# Shaping a nanobody against a Nocardia DUF4254 protein

A tryptophan on a helix is the landmark of this site on the target, the DUF4254 domain-containing protein from Nocardia terpenica. The binder is a 123-residue nanobody. Every structure and outcome here is a model's prediction, not an experimental measurement.

Target sequence: MTAIDQYAAARTTTLFPATGTMVAALRGSMNVPLSPLTQAAYELASKYRELIRDPSANELIHAQIAEIEARIDQLVTTQLPRSAADQVPPTVGAVINSLAMLWPLAEWALQRHPSTDGRLHRVWFRLAEVHNLYSDFVSNDPMEPVQLPTWSVIEAMRRELEK

Starting binder: QVQLVESGGGLVQAGGSLRLSCAASGSISSIISMGWYRQAPGKERELVAAIFLYSITKYADSVKGRFTISRDNAKNTVYLQMNSLKPEDTAVYYCNFESLSYSGGSYVFQEYWGKGTPVTVSS

The two are predicted to dock like this:
Amino acid sequence: MTAIDQYAAARTTTLFPATGTMVAALRGSMNVPLSPLTQAAYELASKYRELIRDPSANELIHAQIAEIEARIDQLVTTQLPRSAADQVPPTVGAVINSLAMLWPLAEWALQRHPSTDGRLHRVWFRLAEVHNLYSDFVSNDPMEPVQLPTWSVIEAMRRELEK
Amino acid sequence: QVQLVESGGGLVQAGGSLRLSCAASGSISSIISMGWYRQAPGKERELVAAIFLYSITKYADSVKGRFTISRDNAKNTVYLQMNSLKPEDTAVYYCNFESLSYSGGSYVFQEYWGKGTPVTVSS
Repeated sequence: MTAIDQYAAARTTTLFPATGTMVAALRGSMNVPLSPLTQAAYELASKYRELIRDPSANELIHAQIAEIEARIDQLVTTQLPRSAADQVPPTVGAVINSLAMLWPLAEWALQRHPSTDGRLHRVWFRLAEVHNLYSDFVSNDPMEPVQLPTWSVIEAMRRELEK
Repeated sequence: QVQLVESGGGLVQAGGSLRLSCAASGSISSIISMGWYRQAPGKERELVAAIFLYSITKYADSVKGRFTISRDNAKNTVYLQMNSLKPEDTAVYYCNFESLSYSGGSYVFQEYWGKGTPVTVSS
């Protein structure tokens, strides 16, 4: 089996959670079977939920986030055969990290703003883009190019939504 | 061309119920949200209820506990069950769909509006 075949098999196996399972973990559900990857995603989204609810968070929370993100990156690369891991772009870890920011932001925004607000629509549009990207990955479909938001972008979107 | 078609409006006595339906007449890819807005004469259009990905809902405070939004994804149809209707609920009710489509190398936001269905609640 070639490295490409092993990578394709990993994308279509239980190595990477189905989109619904991943989303349930990111939303804080305890009723989903947790793997090391869904557990890390659950923890990451919990930390970003803390930051979104209270942006005066200190350096400790940011250090904890960086540690969890590094753990996600390791899980993504070490779950594949060595030759396949060398050829996999590190974008799936970044997709999961982005979802862990976007789901808390989108839910927080929805509870606080009218659905006619263009800023609310922009958040849900960004969430849908990245959500589809993860779905394409686990379905072994072509991943469309999408610019993933950084925390600074998410923080700016949150500030706009407060006004 | 995709069109949204509302139905179920009409005249009803206060305290009564109506069920609105809205269906797409064509294919819509990757629906983000479905919702209902209303506009009374001389007033701005306002949100009534919306349903997002994974059935996450939002209601206007004035309708909470009385109205229920639901969807049938297989039919691209959204419903609004309106109970305990009040004269203040008199308006034209519009459905709204928002979707994500991939076109020209990027995702594009698409918004669809129905033509509206009148609801009159008499005292």

Residues are numbered sequentially along each chain, not by an antibody scheme. At the start, the binder's CDR2 loop meets that tryptophan, target W124, along with target W103 and L110, while CDR3 covers target H121, F125 and E129. Each variant is built from and compared with the best design so far, called the parent sequence.

## E98D/Y102D/F109L

Which direction does predicted binding move with E98D/Y102D/F109L?

Result: Sharply downward. In the parent, binder E98 and Y102 hydrogen-bond to target H121 and E144 respectively, and binder F109 rests against target F125. The variant cannot be placed reliably. All three CDR3 side chains shrink, so lost reach is a plausible cause.

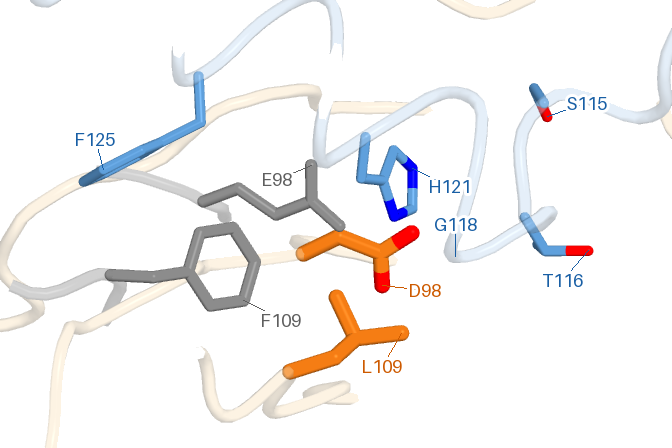
E98D and F109L near target H121 and F125, with old side chains gray, new ones orange and target residues blue. Dashes in these pictures mark polar contacts in a single prediction; the text goes by what most predictions agree on, which may be fewer bonds.

## L53I/L100M/F109E

What is the binding consequence of L53I/L100M/F109E?

Result: Enhanced predicted binding, and this becomes the parent sequence. In CDR2, I53 keeps leucine's contact with target W124 and adds target L127 and A128, which may mean a snugger nonpolar fit. Binder M100 and E109 touch the same residues as their predecessors. Binder I32 and I56 also reach target W124, although binder Y54 and Y102 lose hydrogen bonds. No one substitution can take the credit.

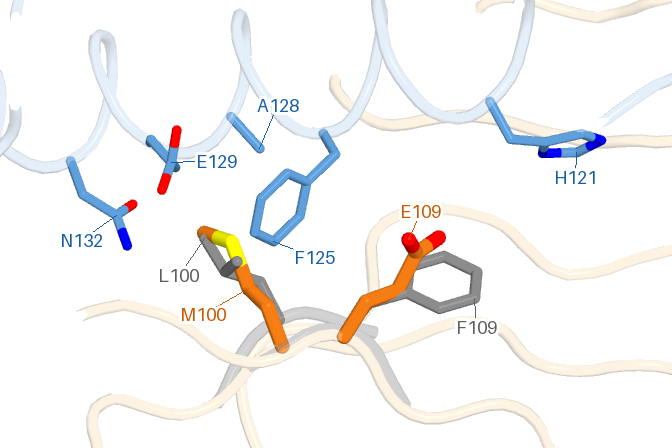
L100M and F109E near target F125, A128 and E129.

## I32F/I53S/Y107F

How does predicted affinity change with I32F/I53S/Y107F?

Result: It falls steeply, and no dependable pose emerges. Serine offers little to the nonpolar patch around target W124, while phenylalanine at CDR1 position 32 may crowd target W124 and F125. Y107F removes the hydroxyl suited to the parent's hydrogen bond with target N132. Any of these could contribute.

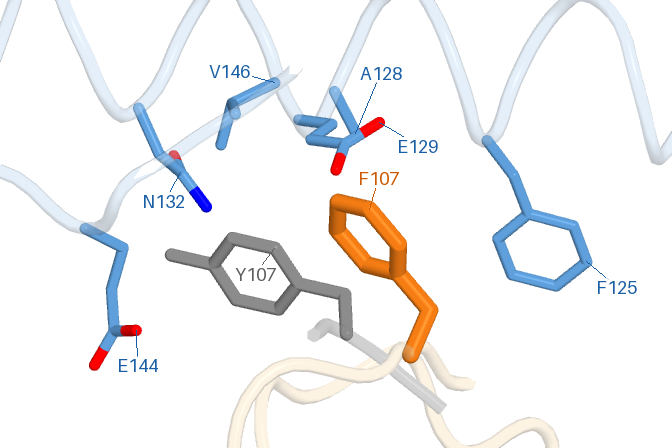
Y107F among target F125, E129, N132 and V146.

## Y54T/I56T

Does Y54T/I56T make the binder bind the target better?

Result: No, it is predicted to bind far worse. In the parent's CDR2, Y54 lies against target T19, V23, W103 and H131, and binder I56 against target R27, W103 and W124. Two small, polar threonines probably cannot cover this broad surface, though their own contacts remain uncertain.

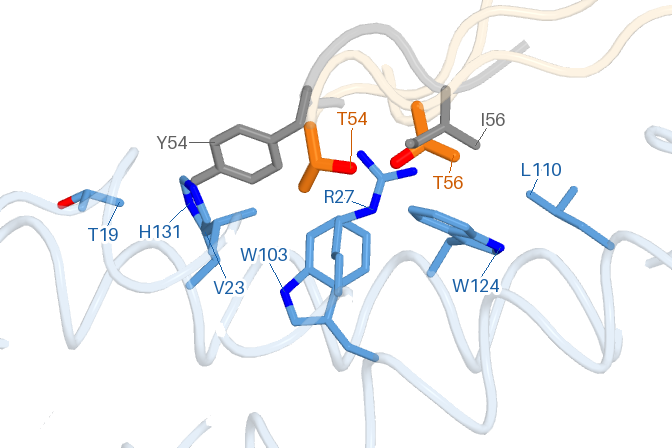
Y54T and I56T near target V23, R27, W103, W124 and H131.

## S33T/E109V

Which way does affinity move with S33T/E109V?

Result: Far downward in the prediction. The parent's S33, in CDR1, only grazes target H121, and its E109 leans on target F125. Both replacements branch close to the backbone and might disturb the loops, but without a trustworthy pose the contacts do not explain the loss.

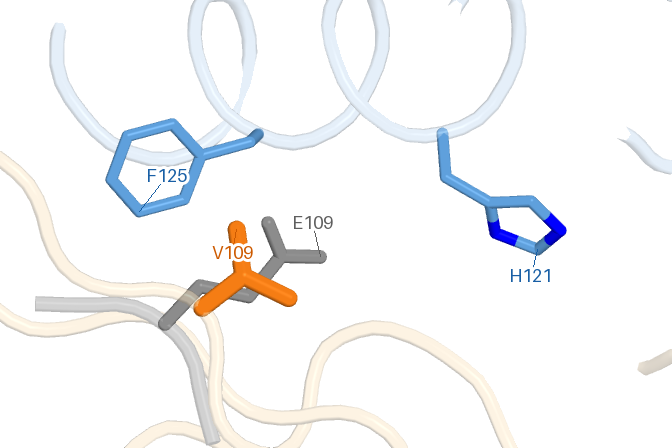
E109V near target H121 and F125, with the variant laid onto the parent's pose.

## F52V/G105R

Were the binder to carry F52V/G105R, how would it fare?

Result: Likely far worse than the parent, with no settled placement on the target. Valine removes the CDR2 ring that contacts target L110 and W124. Arginine adds bulk and charge where a flexible CDR3 glycine skims target P145. Either could be responsible.

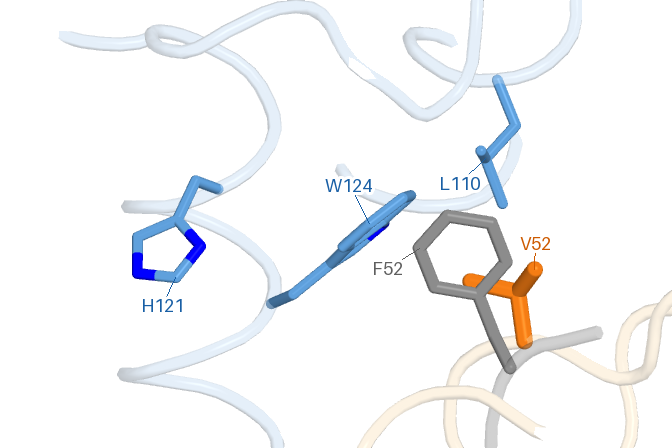
F52V beside target L110, H121 and W124.

## F52Y/I53V

Which direction does modelled binding move with F52Y/I53V?

Result: Downward. Binder Y52 still meets target L110 and W124, but the shorter binder V53 loses target L127 and A128. The pose shifts, and binder M100 trades target A128 and E129 for H121 and R122. Thinner packing at position 53 may be the cost, although the added hydroxyl could also matter.

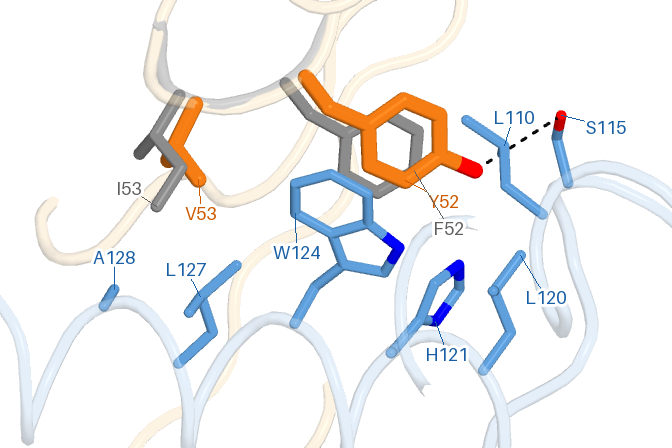
F52Y and I53V near target L110, W124, L127 and A128.

## F52W/I56N

What does F52W/I56N mean for binding?

Result: Essentially unaltered predicted binding, so the parent sequence stays. The larger binder W52 keeps target L110 and W124 and adds target S115 and L120. Binder N56 leaves target R27 and W103, touching target L110 and W124 in a shifted pose. Gains at one position may offset losses at the other.

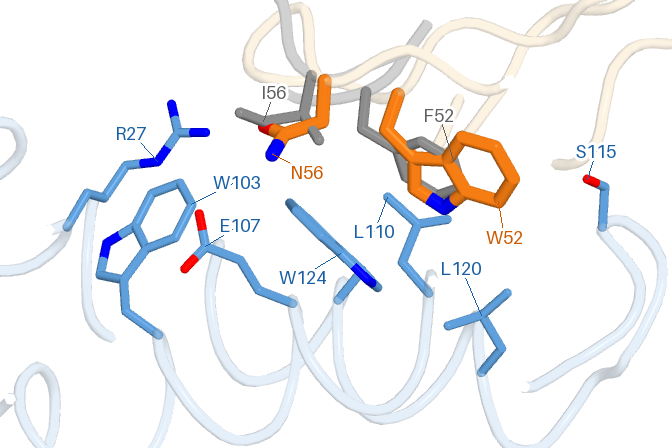
F52W and I56N near target R27, W103, L110, L120 and W124.

## Y54K

What happens to predicted affinity with Y54K?

Result: It falls a long way, and the model finds no convincing pose. This lone substitution replaces the ring lying against target T19, V23, W103 and H131 with a flexible, charged chain. That largely nonpolar patch probably suits a flat aromatic surface and offers little to compensate a charge.

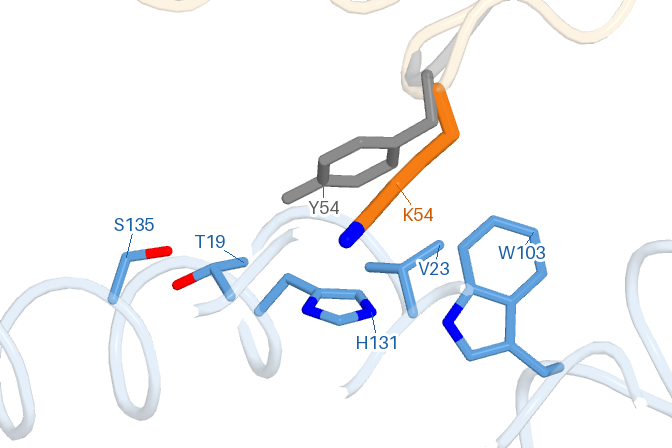
Y54K near target T19, V23, W103 and H131, with the variant laid onto the parent's pose.

## I56L/Y107N

Does I56L/Y107N improve binding?

Result: No, predicted binding is much worse, and the new contacts cannot be assigned. Leucine keeps position 56 nonpolar but changes its shape beside target W103 and W124. Asparagine is probably too short to replace binder Y107, which spans target F125, E129 and V146 and hydrogen-bonds to target N132. The two effects cannot be separated.

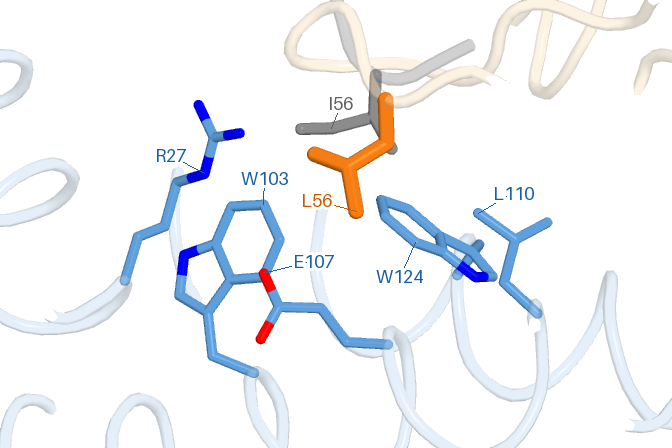
I56L near target R27, W103 and W124.

## I32A/E98Y/Y107R

Which direction does affinity move with I32A/E98Y/Y107R?

Result: Steeply downward, as modelled. Binder A32 keeps target F125 but loses target W124. Binder Y98 touches target H121 without the former hydrogen bond. Binder R107 gives up the tyrosine's contacts and sits near target R126, where like charges probably repel. Each is a plausible cost, and new hydrogen bonds from binder S33 and Y102 do not rescue the variant.

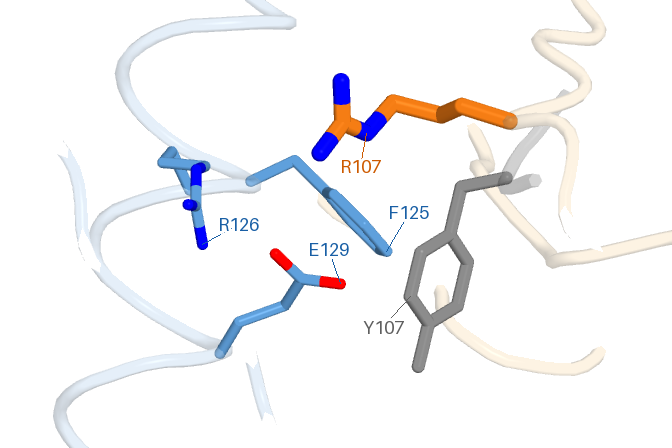
Y107R near target F125, R126 and E129, with the parent binder laid onto the new pose.

## E98W

Were the binder to carry E98W, how would it compare with the parent?

Result: Likely better, and E98W joins the parent sequence. Like glutamate, this CDR3 tryptophan both touches and hydrogen-bonds to target H121, so the contacts alone do not explain the gain. The indole may supply more packing surface while keeping a polar link and avoiding a partly buried charge.

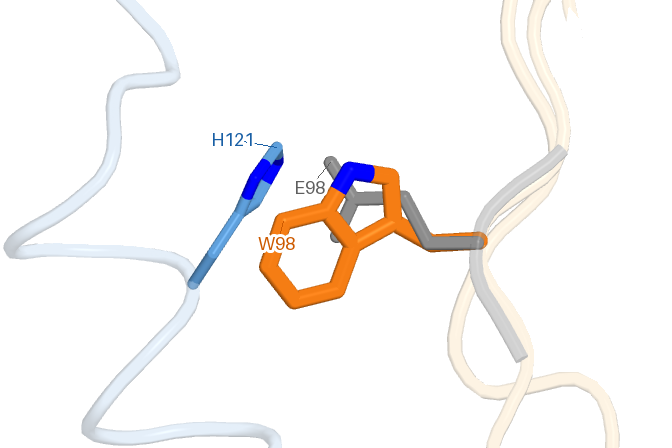
E98W beside target H121.

## F52R/W98F

Which way does computed binding move with F52R/W98F?

Result: Far downward, leaving no credible pose. Arginine brings a charge to the position facing nonpolar target L110 and W124. Phenylalanine keeps position 98 aromatic, but its side chain cannot form tryptophan's hydrogen bond to target H121. Both changes may hurt.

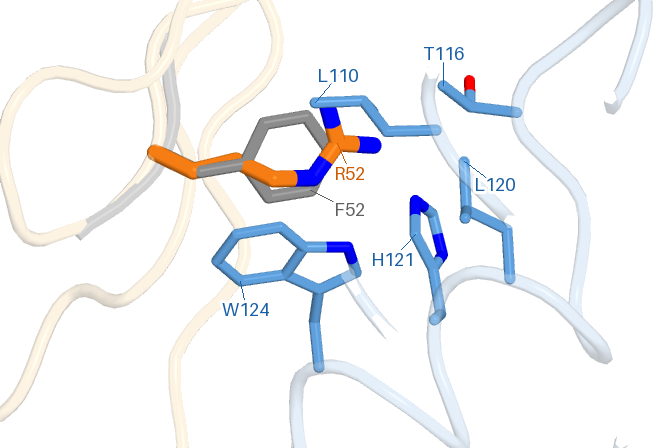
F52R near target L110, L120 and W124, with the variant laid onto the parent's pose.

## M100L

What is the binding consequence of M100L?

Result: About the same predicted binding, so the parent keeps M100. Leucine retains target F125 but loses target A128 and E129. Meanwhile binder W98 gains target F125, and binder Y102 hydrogen-bonds to target E144, perhaps compensating. This reversal suggests that methionine was not the main source of the L53I/L100M/F109E gain, although position 98 has changed since.

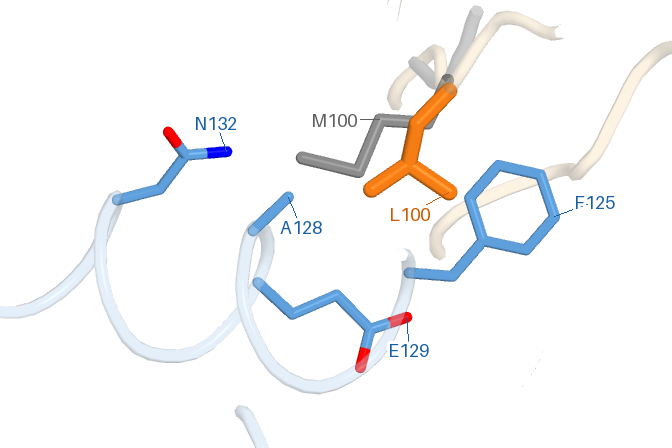
M100L near target F125, A128 and E129.

## S30R/V108I

How does predicted affinity respond to S30R/V108I?

Result: It rises, and both substitutions are kept. In CDR1, S30 only brushes target N132, whereas the longer R30 lies against it, hydrogen-bonds to it and forms a salt bridge with target D136. Binder I108 makes marginal contact with target F125, where valine had no steady partner. The contacts make arginine a plausible contributor, but neither substitution is tested alone.

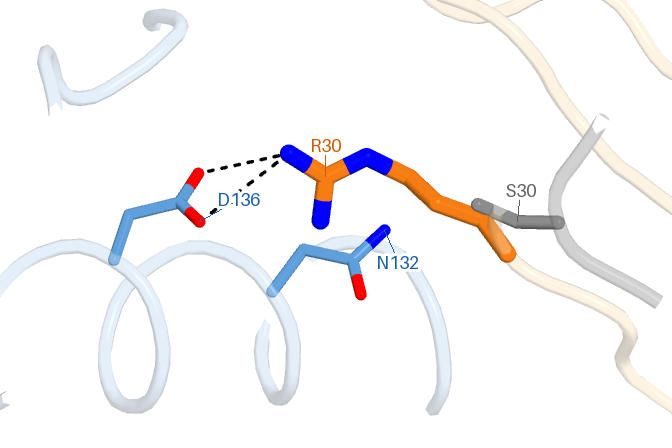
S30R beside target N132 and D136.

## S30R/L53I/E98W/L100M/V108I/F109E

The best design overall carries these substitutions. It is predicted to bind far better than the starting nanobody, with a confidently modelled interface.

Final binder: QVQLVESGGGLVQAGGSLRLSCAASGSISRIISMGWYRQAPGKERELVAAIFIYSITKYADSVKGRFTISRDNAKNTVYLQMNSLKPEDTAVYYCNFWSMSYSGGSYIEQEYWGKGTPVTVSS

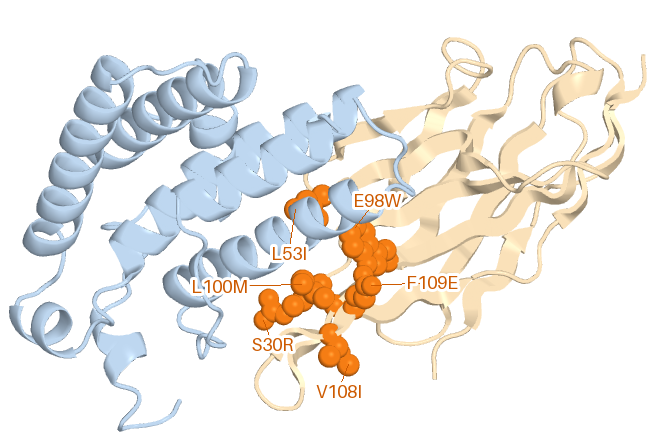
The whole final complex, with the target pale blue, the binder pale orange and side chains that differ from the start as orange spheres.

## What this target wants from a binder

The predictions favor an aromatic, nonpolar CDR2. Binder F52 covers target L110 and W124, with tryptophan tolerated alongside I56N. Binder I53 and I56 pack around target W103. Binder Y54 meets target V23, W103 and H131, and lysine alone is very costly there.

In CDR3, they favor tryptophan at 98 against target H121, methionine or leucine at 100 against target F125, and tyrosine at 107 hydrogen-bonding to target N132. Position 109 need not be aromatic, since the best design has glutamate there.

Polar contacts surround this core. Binder R30 pairs with target D136, while binder Y37 and K58, neither varied, hydrogen-bond to target S115 and to the target backbone at L110 and H113, respectively.

The predictions argue against charged or small residues at binder positions 52 and 54, shrinking I32 or I53, and replacing Y107, including with a positive charge near target R126. Apart from Y54K, these cautions come from combined substitutions, so each position's share is an inference.